Side-chain requirements of a minibinder against a bacterial YbjN domain-containing protein

The target, a bacterial YbjN domain-containing protein, had the sequence MLARLQKIKEWLTALPCKATLDKEQKVLVVSLHEAILMIEARQYADEWLYLFTAPVSFYTRLTPELMRLLLSNSQHLHIGTPRVEEEGLYLRHTLFEDELNAQTLLKVVGNLAIASQNLTAHIISAFGGISPIEYFSRQR

The starting binder, of 76 residues, had the sequence MEKTYEELSKEFFNFMVKFSDRFRYSREELKKLIKEYLEFRKEFYKKFPEKFELLDNIYKAIFSEEEAKKMLKELQ

Folding the sequences together gives this model.
């Protein structure tokens, strides 16, 4: 698990990003400009899955209109399944091990970061809440 | 006055965020944005050709150079 995340961290050096491996939580935290991503590796039976999670906003009003936006907001955003959690909204993408290589990794990270940044701007403007950068800066 | 790789990569990222939601722009706004983007591409490629091509390959599914040129022609 940690060795797989370390290899991903090495591949991410090709992007203008900062990647920090949290060994306790077993997650690779990536910042690409203002976007934040979390990368995990999980084993299911004999197969590895890689979970990419990008927070979108926190403390946003969870209204029916927001839910409709999340379900219909797929125009030019080709990646990222929205997830609604207790305090936050996230985009998630999953790769099987045989799909993961240096090129696919960079495409997922770059495109997921763009999708989350776009959605953050729209959601906070219309429904309130705070950005992931602001949220995590408060957590220290 | 020279822009760094970090500054140019952030500008590229910001263009892609805008183009991911390009339907929100008026015809004139989109035309101006695309023209600025095409000039920006030349600047980035000239200074950091290999890094530019890496990022362009990553972002092309959002808005490729071919799409930008085609759309600009249609908007004129």
């Amino acid at each position: 698990m940690l060795a797989r995340l370390q290899k991903i961290k090495e591949w991410l050096t090709a992007l203008p990003c900062k990647a920090t491996l949290d060994k306790e939580q077993k997650v690779l935290v990536v910042s690409l400009h203002e976007a934040i991503l979390m990368i995990e590796a999980r084993q299911y039976a004999d197969e590895w899955l890689y979970l990419f999670t990008a927070p979108v906003s926190f403390y946003t009003r969870l209204t029916p209109e927001l839910m409709r936006l999340l379900l219909s907001n797929s125009q030019h955003l080709h990646i990222g399944t929205p997830r609604v959690e207790e305090e936050g909204l996230y985009l998630r993408h999953t790769l099987f091990e045989d799909e993961l290589n240096a090129q696919t990794l960079l495409k997922v990270v770059g495109n997921l970061a763009i999708a989350s940044q776009n959605l953050t701007a729209h959601i906070i403007s219309a429904f309130g809440g705070i950005s992931p950068i602001e949220y995590f800066s408060r957590q220290r | 006055m020279e822009k760094t790789y970090e500054e140019l990569s952030k500008e590229f990222f910001n263009f892609m965020v805008k183009f991911s939601d390009r339907f929100r722009y008026s015809r004139e706004e989109l035309k101006k944005l695309i023209k600025e983007y095409l000039e920006f591409r030349k600047e980035f490629y000239k200074k950091f050709p290999e890094k530019f091509e890496l990022l362009d390959n990553i972002y092309k599914a959002i808005f490729s150079e071919e799409e930008a040129k085609k759309m600009l022609k249609e908007l004129q």

The site centred on a target helix bearing L106, K107, G110, N111, I114 and N118, flanked by loops containing P16, H33 and H76. The binder met it with helices 1 and 3. All structures and binding effects were computed, not measured. Each mutant was made from the best design so far, the incumbent, and its edits were carried forward only if it ranked higher.

The first mutant, M16L, was predicted to bind about as well as the incumbent. Leucine packed from helix 1 against target I114 just as methionine had, suggesting that either hydrophobic side chain suited this spot.

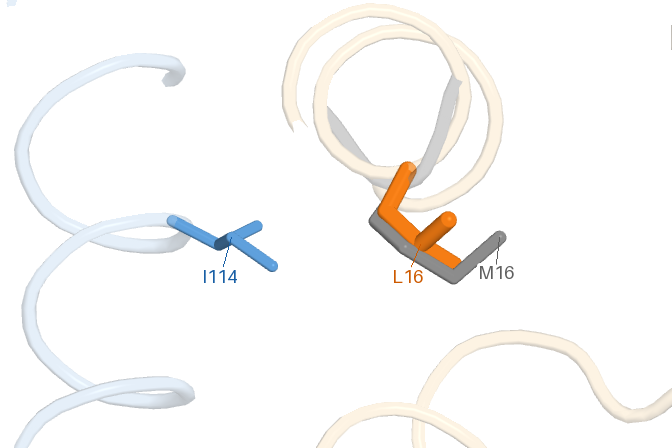
M16L beside target I114, with the old side chain gray, the new one orange and target residues blue. Throughout, dashed lines are the polar contacts of just the one model drawn; the text goes by what most predictions agree on, which may be fewer bonds.

The model indicated that N57E greatly weakened the interface. The helix 3 asparagine had only grazed target Q103 and K107, whereas the glutamate formed a salt bridge with target R68 in a different pose. That new charge pair apparently did not compensate for leaving the original arrangement.

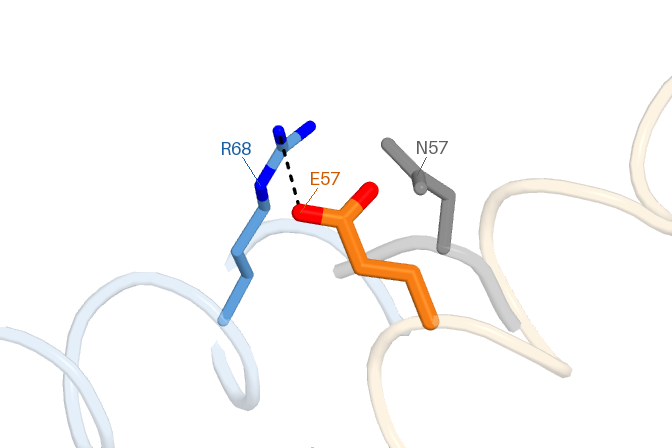
N57E and target R68, with the old binder laid onto the new pose.

With Y5F, F13Y and I58E, engagement was expected to be severely impaired, and no reliable pose emerged. Binder Y5 had rested on target P16, F13 among target L32, H33, A113, I114 and Q117, and I58 on target L106. Adding a hydroxyl or a charge to packed positions could be costly, but no single edit could be blamed.

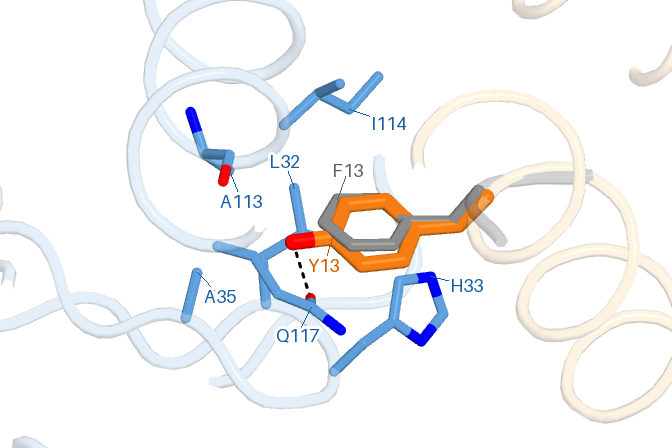
F13Y among target L32, H33, A35, A113, I114 and Q117.

Following V17A and A61G, the complex showed essentially unchanged predicted binding. In helix 1, alanine gave up valine's packing on target I114, Q117 and N118 but made a backbone hydrogen bond to N118. In helix 3, glycine lost the backbone hydrogen bond to target H78. The exchanges may have offset one another.

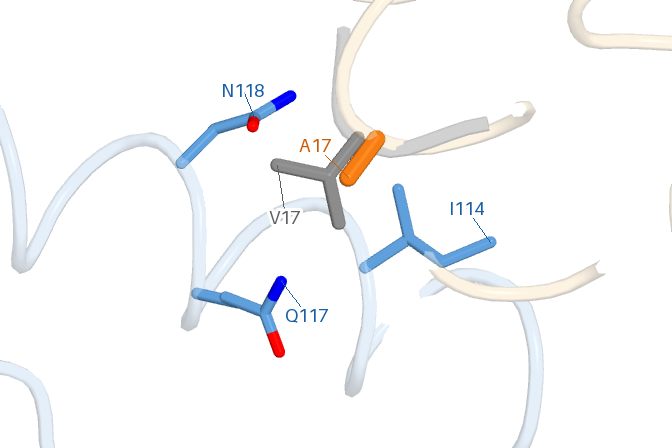
V17A beside target I114, Q117 and N118.

I62T improved computed binding over the incumbent and was adopted. Threonine kept the packing of this helix 3 position on target I114 and added a hydrogen bond to target N111. Its branched shape and hydroxyl seemed to suit a spot where nonpolar and polar surfaces met. Elsewhere, binder S9 gained a backbone hydrogen bond to target H33, and binder L55 settled on target P16.

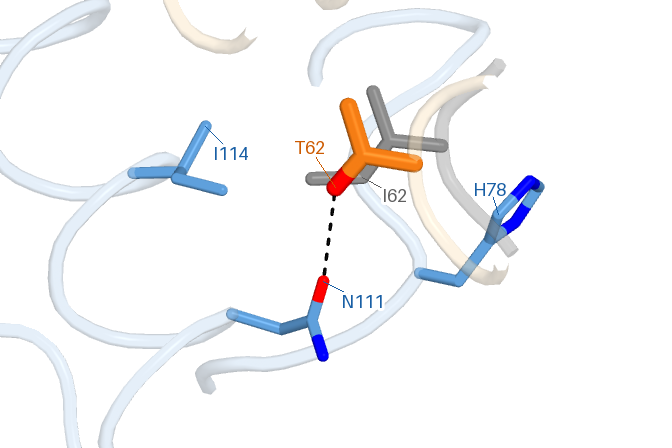
I62T beside target H78, N111 and I114.

The mutant carrying S9Q and F23Y was predicted to bind more weakly than the incumbent. Both helix 1 positions kept their packing, on target P16 and H76 respectively, while glutamine hydrogen-bonded to target H33 and tyrosine to target N73. However, binder Y5 and L55 both left P16, which may have outweighed the polar gains.

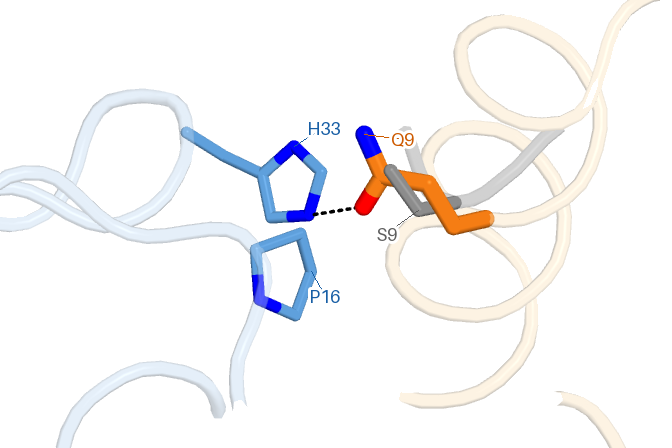
S9Q beside target P16 and H33.

According to the model, S20D, L54K and L55I together weakened the interface. Aspartate turned a marginal helix 1 contact into packing on target I114 and N118, with a hydrogen bond to the latter, and isoleucine still met target P16. Lysine lost leucine's packing on target A14, and binder F23 left target H76. The lost packing, or a charge beside I114, could have been responsible.

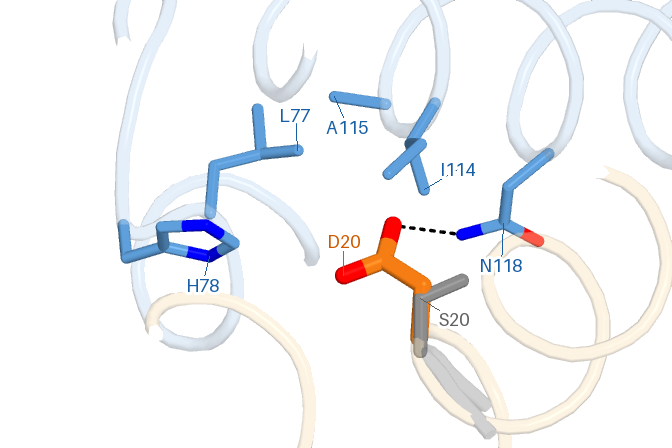
S20D beside target L77, H78, I114, A115 and N118.

When the binder took on F23D and N57E, its predicted engagement was enhanced, and this mutant became the incumbent. Aspartate replaced aromatic packing on target H76 with a hydrogen bond, and the neighbouring binder R22 also engaged H76. E57 now formed a salt bridge with target K107. Since N57E alone had fared very badly in the starting design, its effect seemed to depend on context, perhaps on D23 or T62 holding the pose.

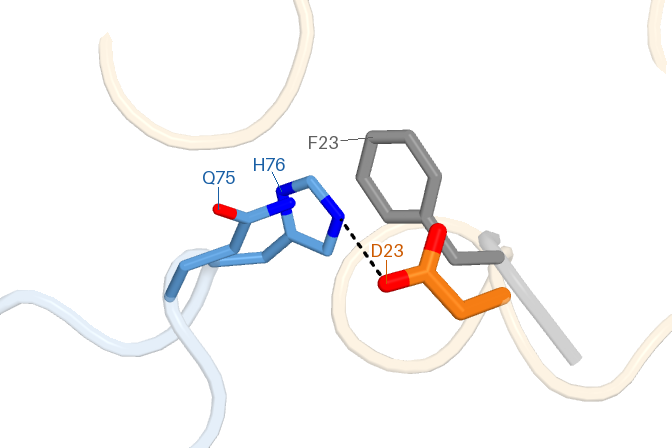
F23D beside target Q75 and H76.

After F13L, V17M and F19M, all in helix 1, modelled binding was greatly impaired. L13 retained target H33 and I114 but lost L32, A113 and Q117. M17 kept valine's partners and added a backbone hydrogen bond to target N118, while M19 lost a faint touch on target H76. Binder R22 also lost its hydrogen bond to H76. The combination may have shifted the helix, though the individual contributions were unresolved.

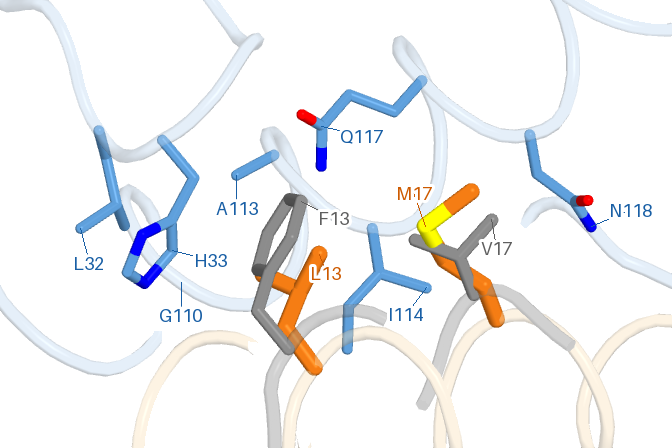
F13L and V17M among target L32, H33, G110, A113, I114, Q117 and N118.

K10S, A61G and A68L brought a large deterioration in computed binding and left no dependable pose. Binder K10 had packed on target H33, and A61 had made a backbone hydrogen bond to target H78, while A68 in helix 4 had no lasting target contact. A61G had been tolerated alongside V17A, so suspicion fell somewhat more on the shortened residue 10 or on a disturbance of the fold by L68.

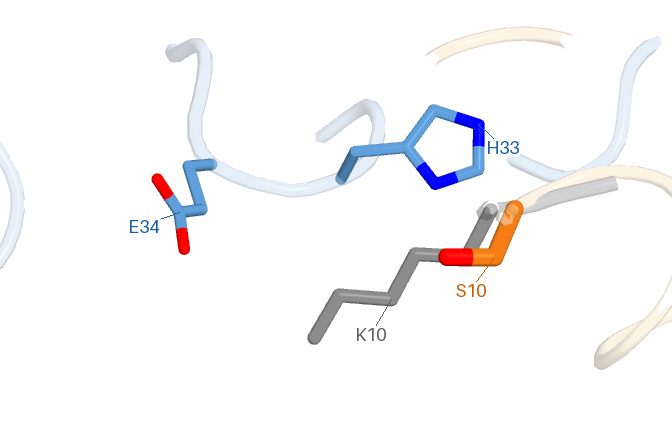
K10S beside target H33 and E34.

The K10R and Y59F mutant was predicted to bind far more weakly than the incumbent, again without a trustworthy pose. Arginine put a broader charged group where lysine had met target H33, and phenylalanine removed the hydroxyl from a helix 3 ring lying on target G110 and I114. The earlier contacts did not explain so large a loss.

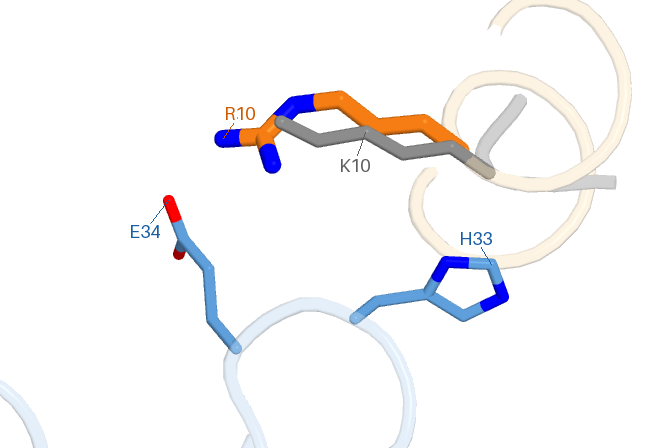
K10R beside target H33 and E34, with the mutant laid onto the earlier design's pose.

In the model, K10N with R24Q weakened the interface. Asparagine still packed on target H33 and added a hydrogen bond to it, but glutamine lost the contact that the longer arginine had made from helix 1 to target H122. Binder Y59 also slipped off target G110. These packing losses offered a plausible explanation.

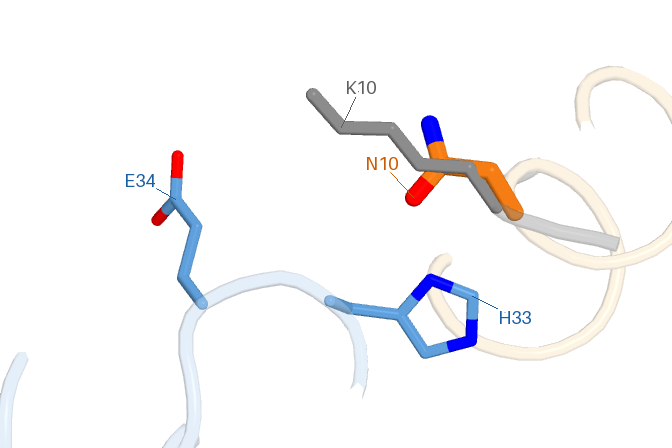
K10N beside target H33 and E34.

With I58F, engagement was expected to be severely impaired. Isoleucine had packed on target L106 and made a backbone hydrogen bond to target N111. The ring spread across target Q103, L106 and K107, but that bond disappeared, as did the salt bridge of binder E57 and the packing of binder Y59 on target G110. Phenylalanine was probably too bulky for helix 3 to seat properly.

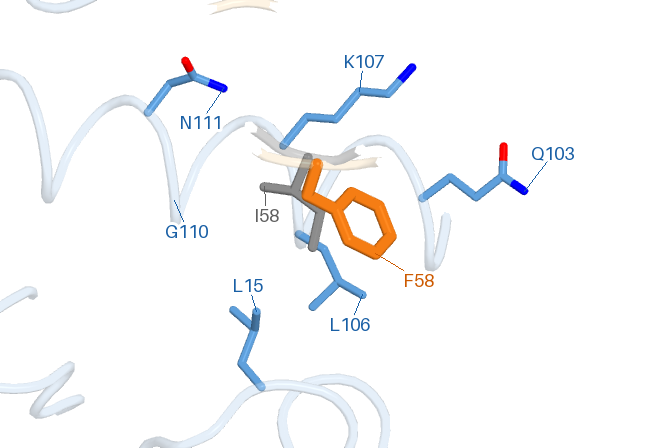
I58F among target L15, Q103, L106, K107, G110 and N111.

Following T62R, the complex showed poorer predicted binding. Arginine hydrogen-bonded to target N111, including its backbone, and packed on target I114, yet binder S20 lost its hydrogen bond to target N118 and binder R22 its packing on target H76. The compact threonine apparently reached N111 with less disturbance to the rest of the interface.

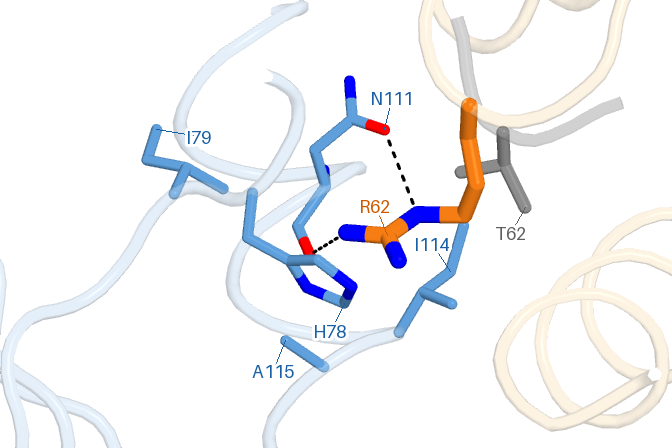
T62R beside target H78, I79, N111, I114 and A115.

R22A lowered computed binding relative to the incumbent. Alanine could reproduce neither the packing nor the hydrogen bond of this helix 1 arginine with target H76. Binder D23 also lost its bond to H76, and binder A61 its backbone bond to target H78, suggesting that R22 steadied the contacts along this whole loop.

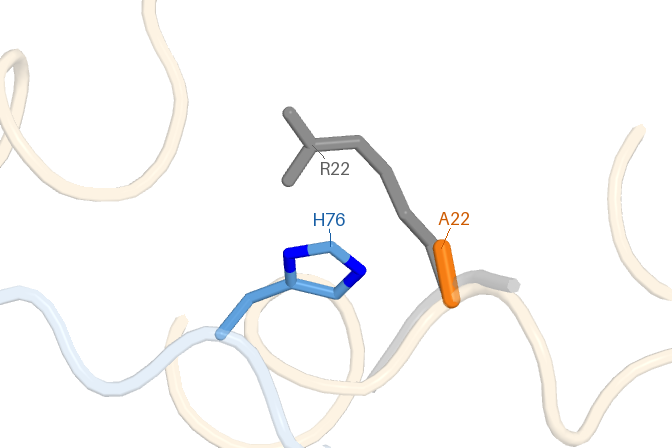
R22A beside target H76.

The K10Q mutant and the incumbent were predicted to bind about equally. Glutamine kept the packing on target H33 and hydrogen-bonded to both H33 and E34, while binder V17 lost its packing on target N118. A positive charge thus appeared dispensable at position 10, at least with a fairly long polar replacement.

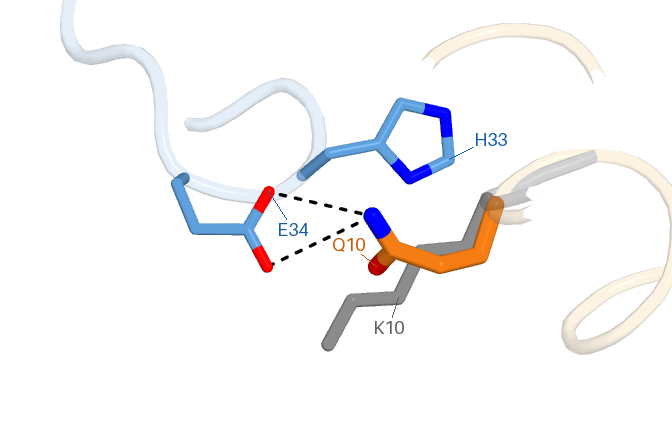
K10Q beside target H33 and E34.

The model indicated that F13L alone left the strength of the interface about intact. Leucine lost target L32 and Q117 but kept H33, A113 and I114, and binder S9 and K10 gained hydrogen bonds to H33. The aromatic ring therefore seemed replaceable, and the earlier large loss with V17M and F19M probably arose from those edits or from the combination.

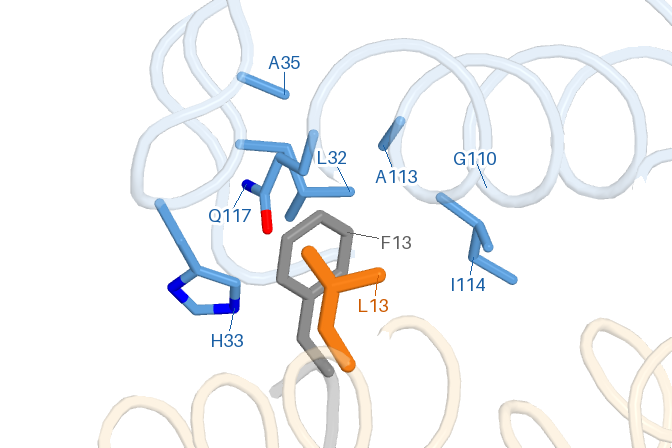
F13L among target L32, H33, A35, G110, A113, I114 and Q117.

When the binder took on F13L, R24Q and I58F together, predicted engagement was severely impaired and no pose could be assigned with confidence. The edits altered side chains that had packed around target I114, H122 and L106, respectively. I58F was the likeliest cause, having produced a large loss by itself.

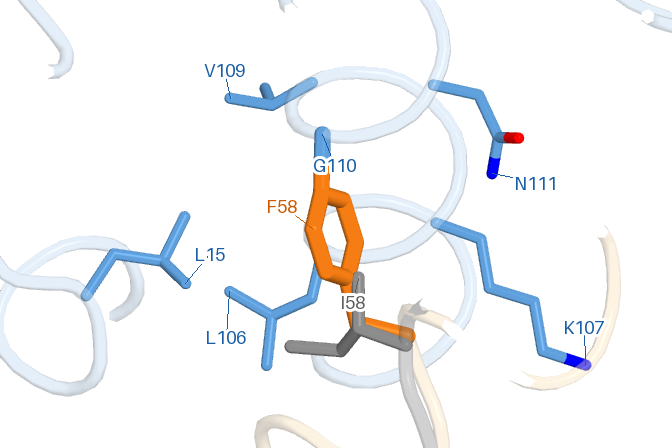
I58F among target L15, L106, K107, V109, G110 and N111.

Following D21G, Y25L and A61P, the complex showed improved predicted binding, and the edits were retained. Glycine gave up aspartate's packing and hydrogen bond with target H122, while loop position 25 stayed clear of the target. Proline exchanged the backbone bond to target H78 for packing on the hydrophobic target L77. Around target N118, binder V17 and R24 gained hydrogen bonds and S20 traded one for packing, although binder D23 lost its bond to target H76. Helix 1 may have settled better against N118, but no edit could be credited alone.

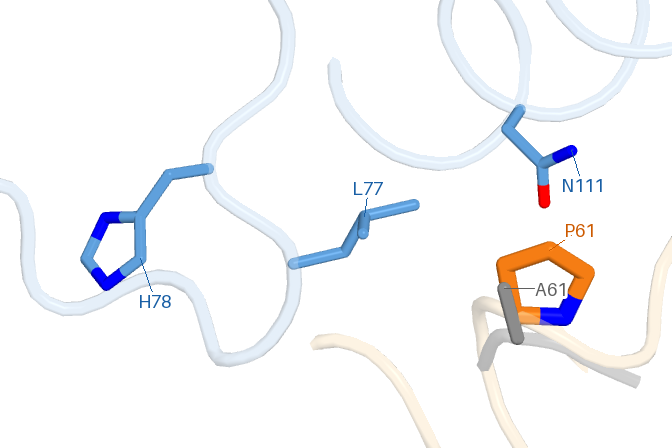
A61P beside target L77, H78 and N111.

This last mutant was the best design overall, with a confidently modelled interface and predicted binding far better than at the start. It carried D21G, F23D, Y25L, N57E, A61P and I62T, giving the sequence MEKTYEELSKEFFNFMVKFSGRDRLSREELKKLIKEYLEFRKEFYKKFPEKFELLDEIYKPTFSEEEAKKMLKELQ

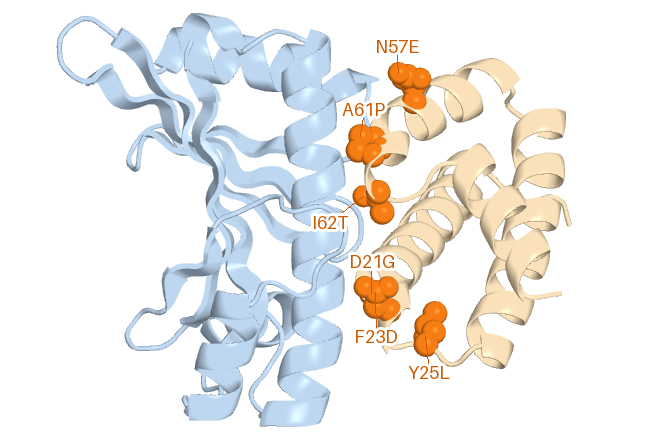
The final complex, with the target pale blue, the binder pale orange and side chains that differ from the start as orange spheres.

Overall, the predictions favored a hydrophobic centre around target I114, supplied by binder F13, M16, V17 and Y59, with leucine acceptable at 13 or 16. They favored isoleucine at binder position 58 against target L106, a small hydroxyl-bearing residue at 62 for target N111, and arginine at 22 for target H76. At the edges, the best design kept binder Y5, L54 and L55 on target A14 and P16, and R24 by target N118 and H122, while lysine or glutamine served at 10 against target H33. Binder E57 opposite target K107, D23, and P61 against target L77 were supported only in combination with other edits. The changes most clearly to avoid were an aromatic ring at 58, arginine at 62, truncation of R22, and glutamate at 57 in the otherwise unedited binder. New hydrogen bonds seldom paid off when packing elsewhere was lost.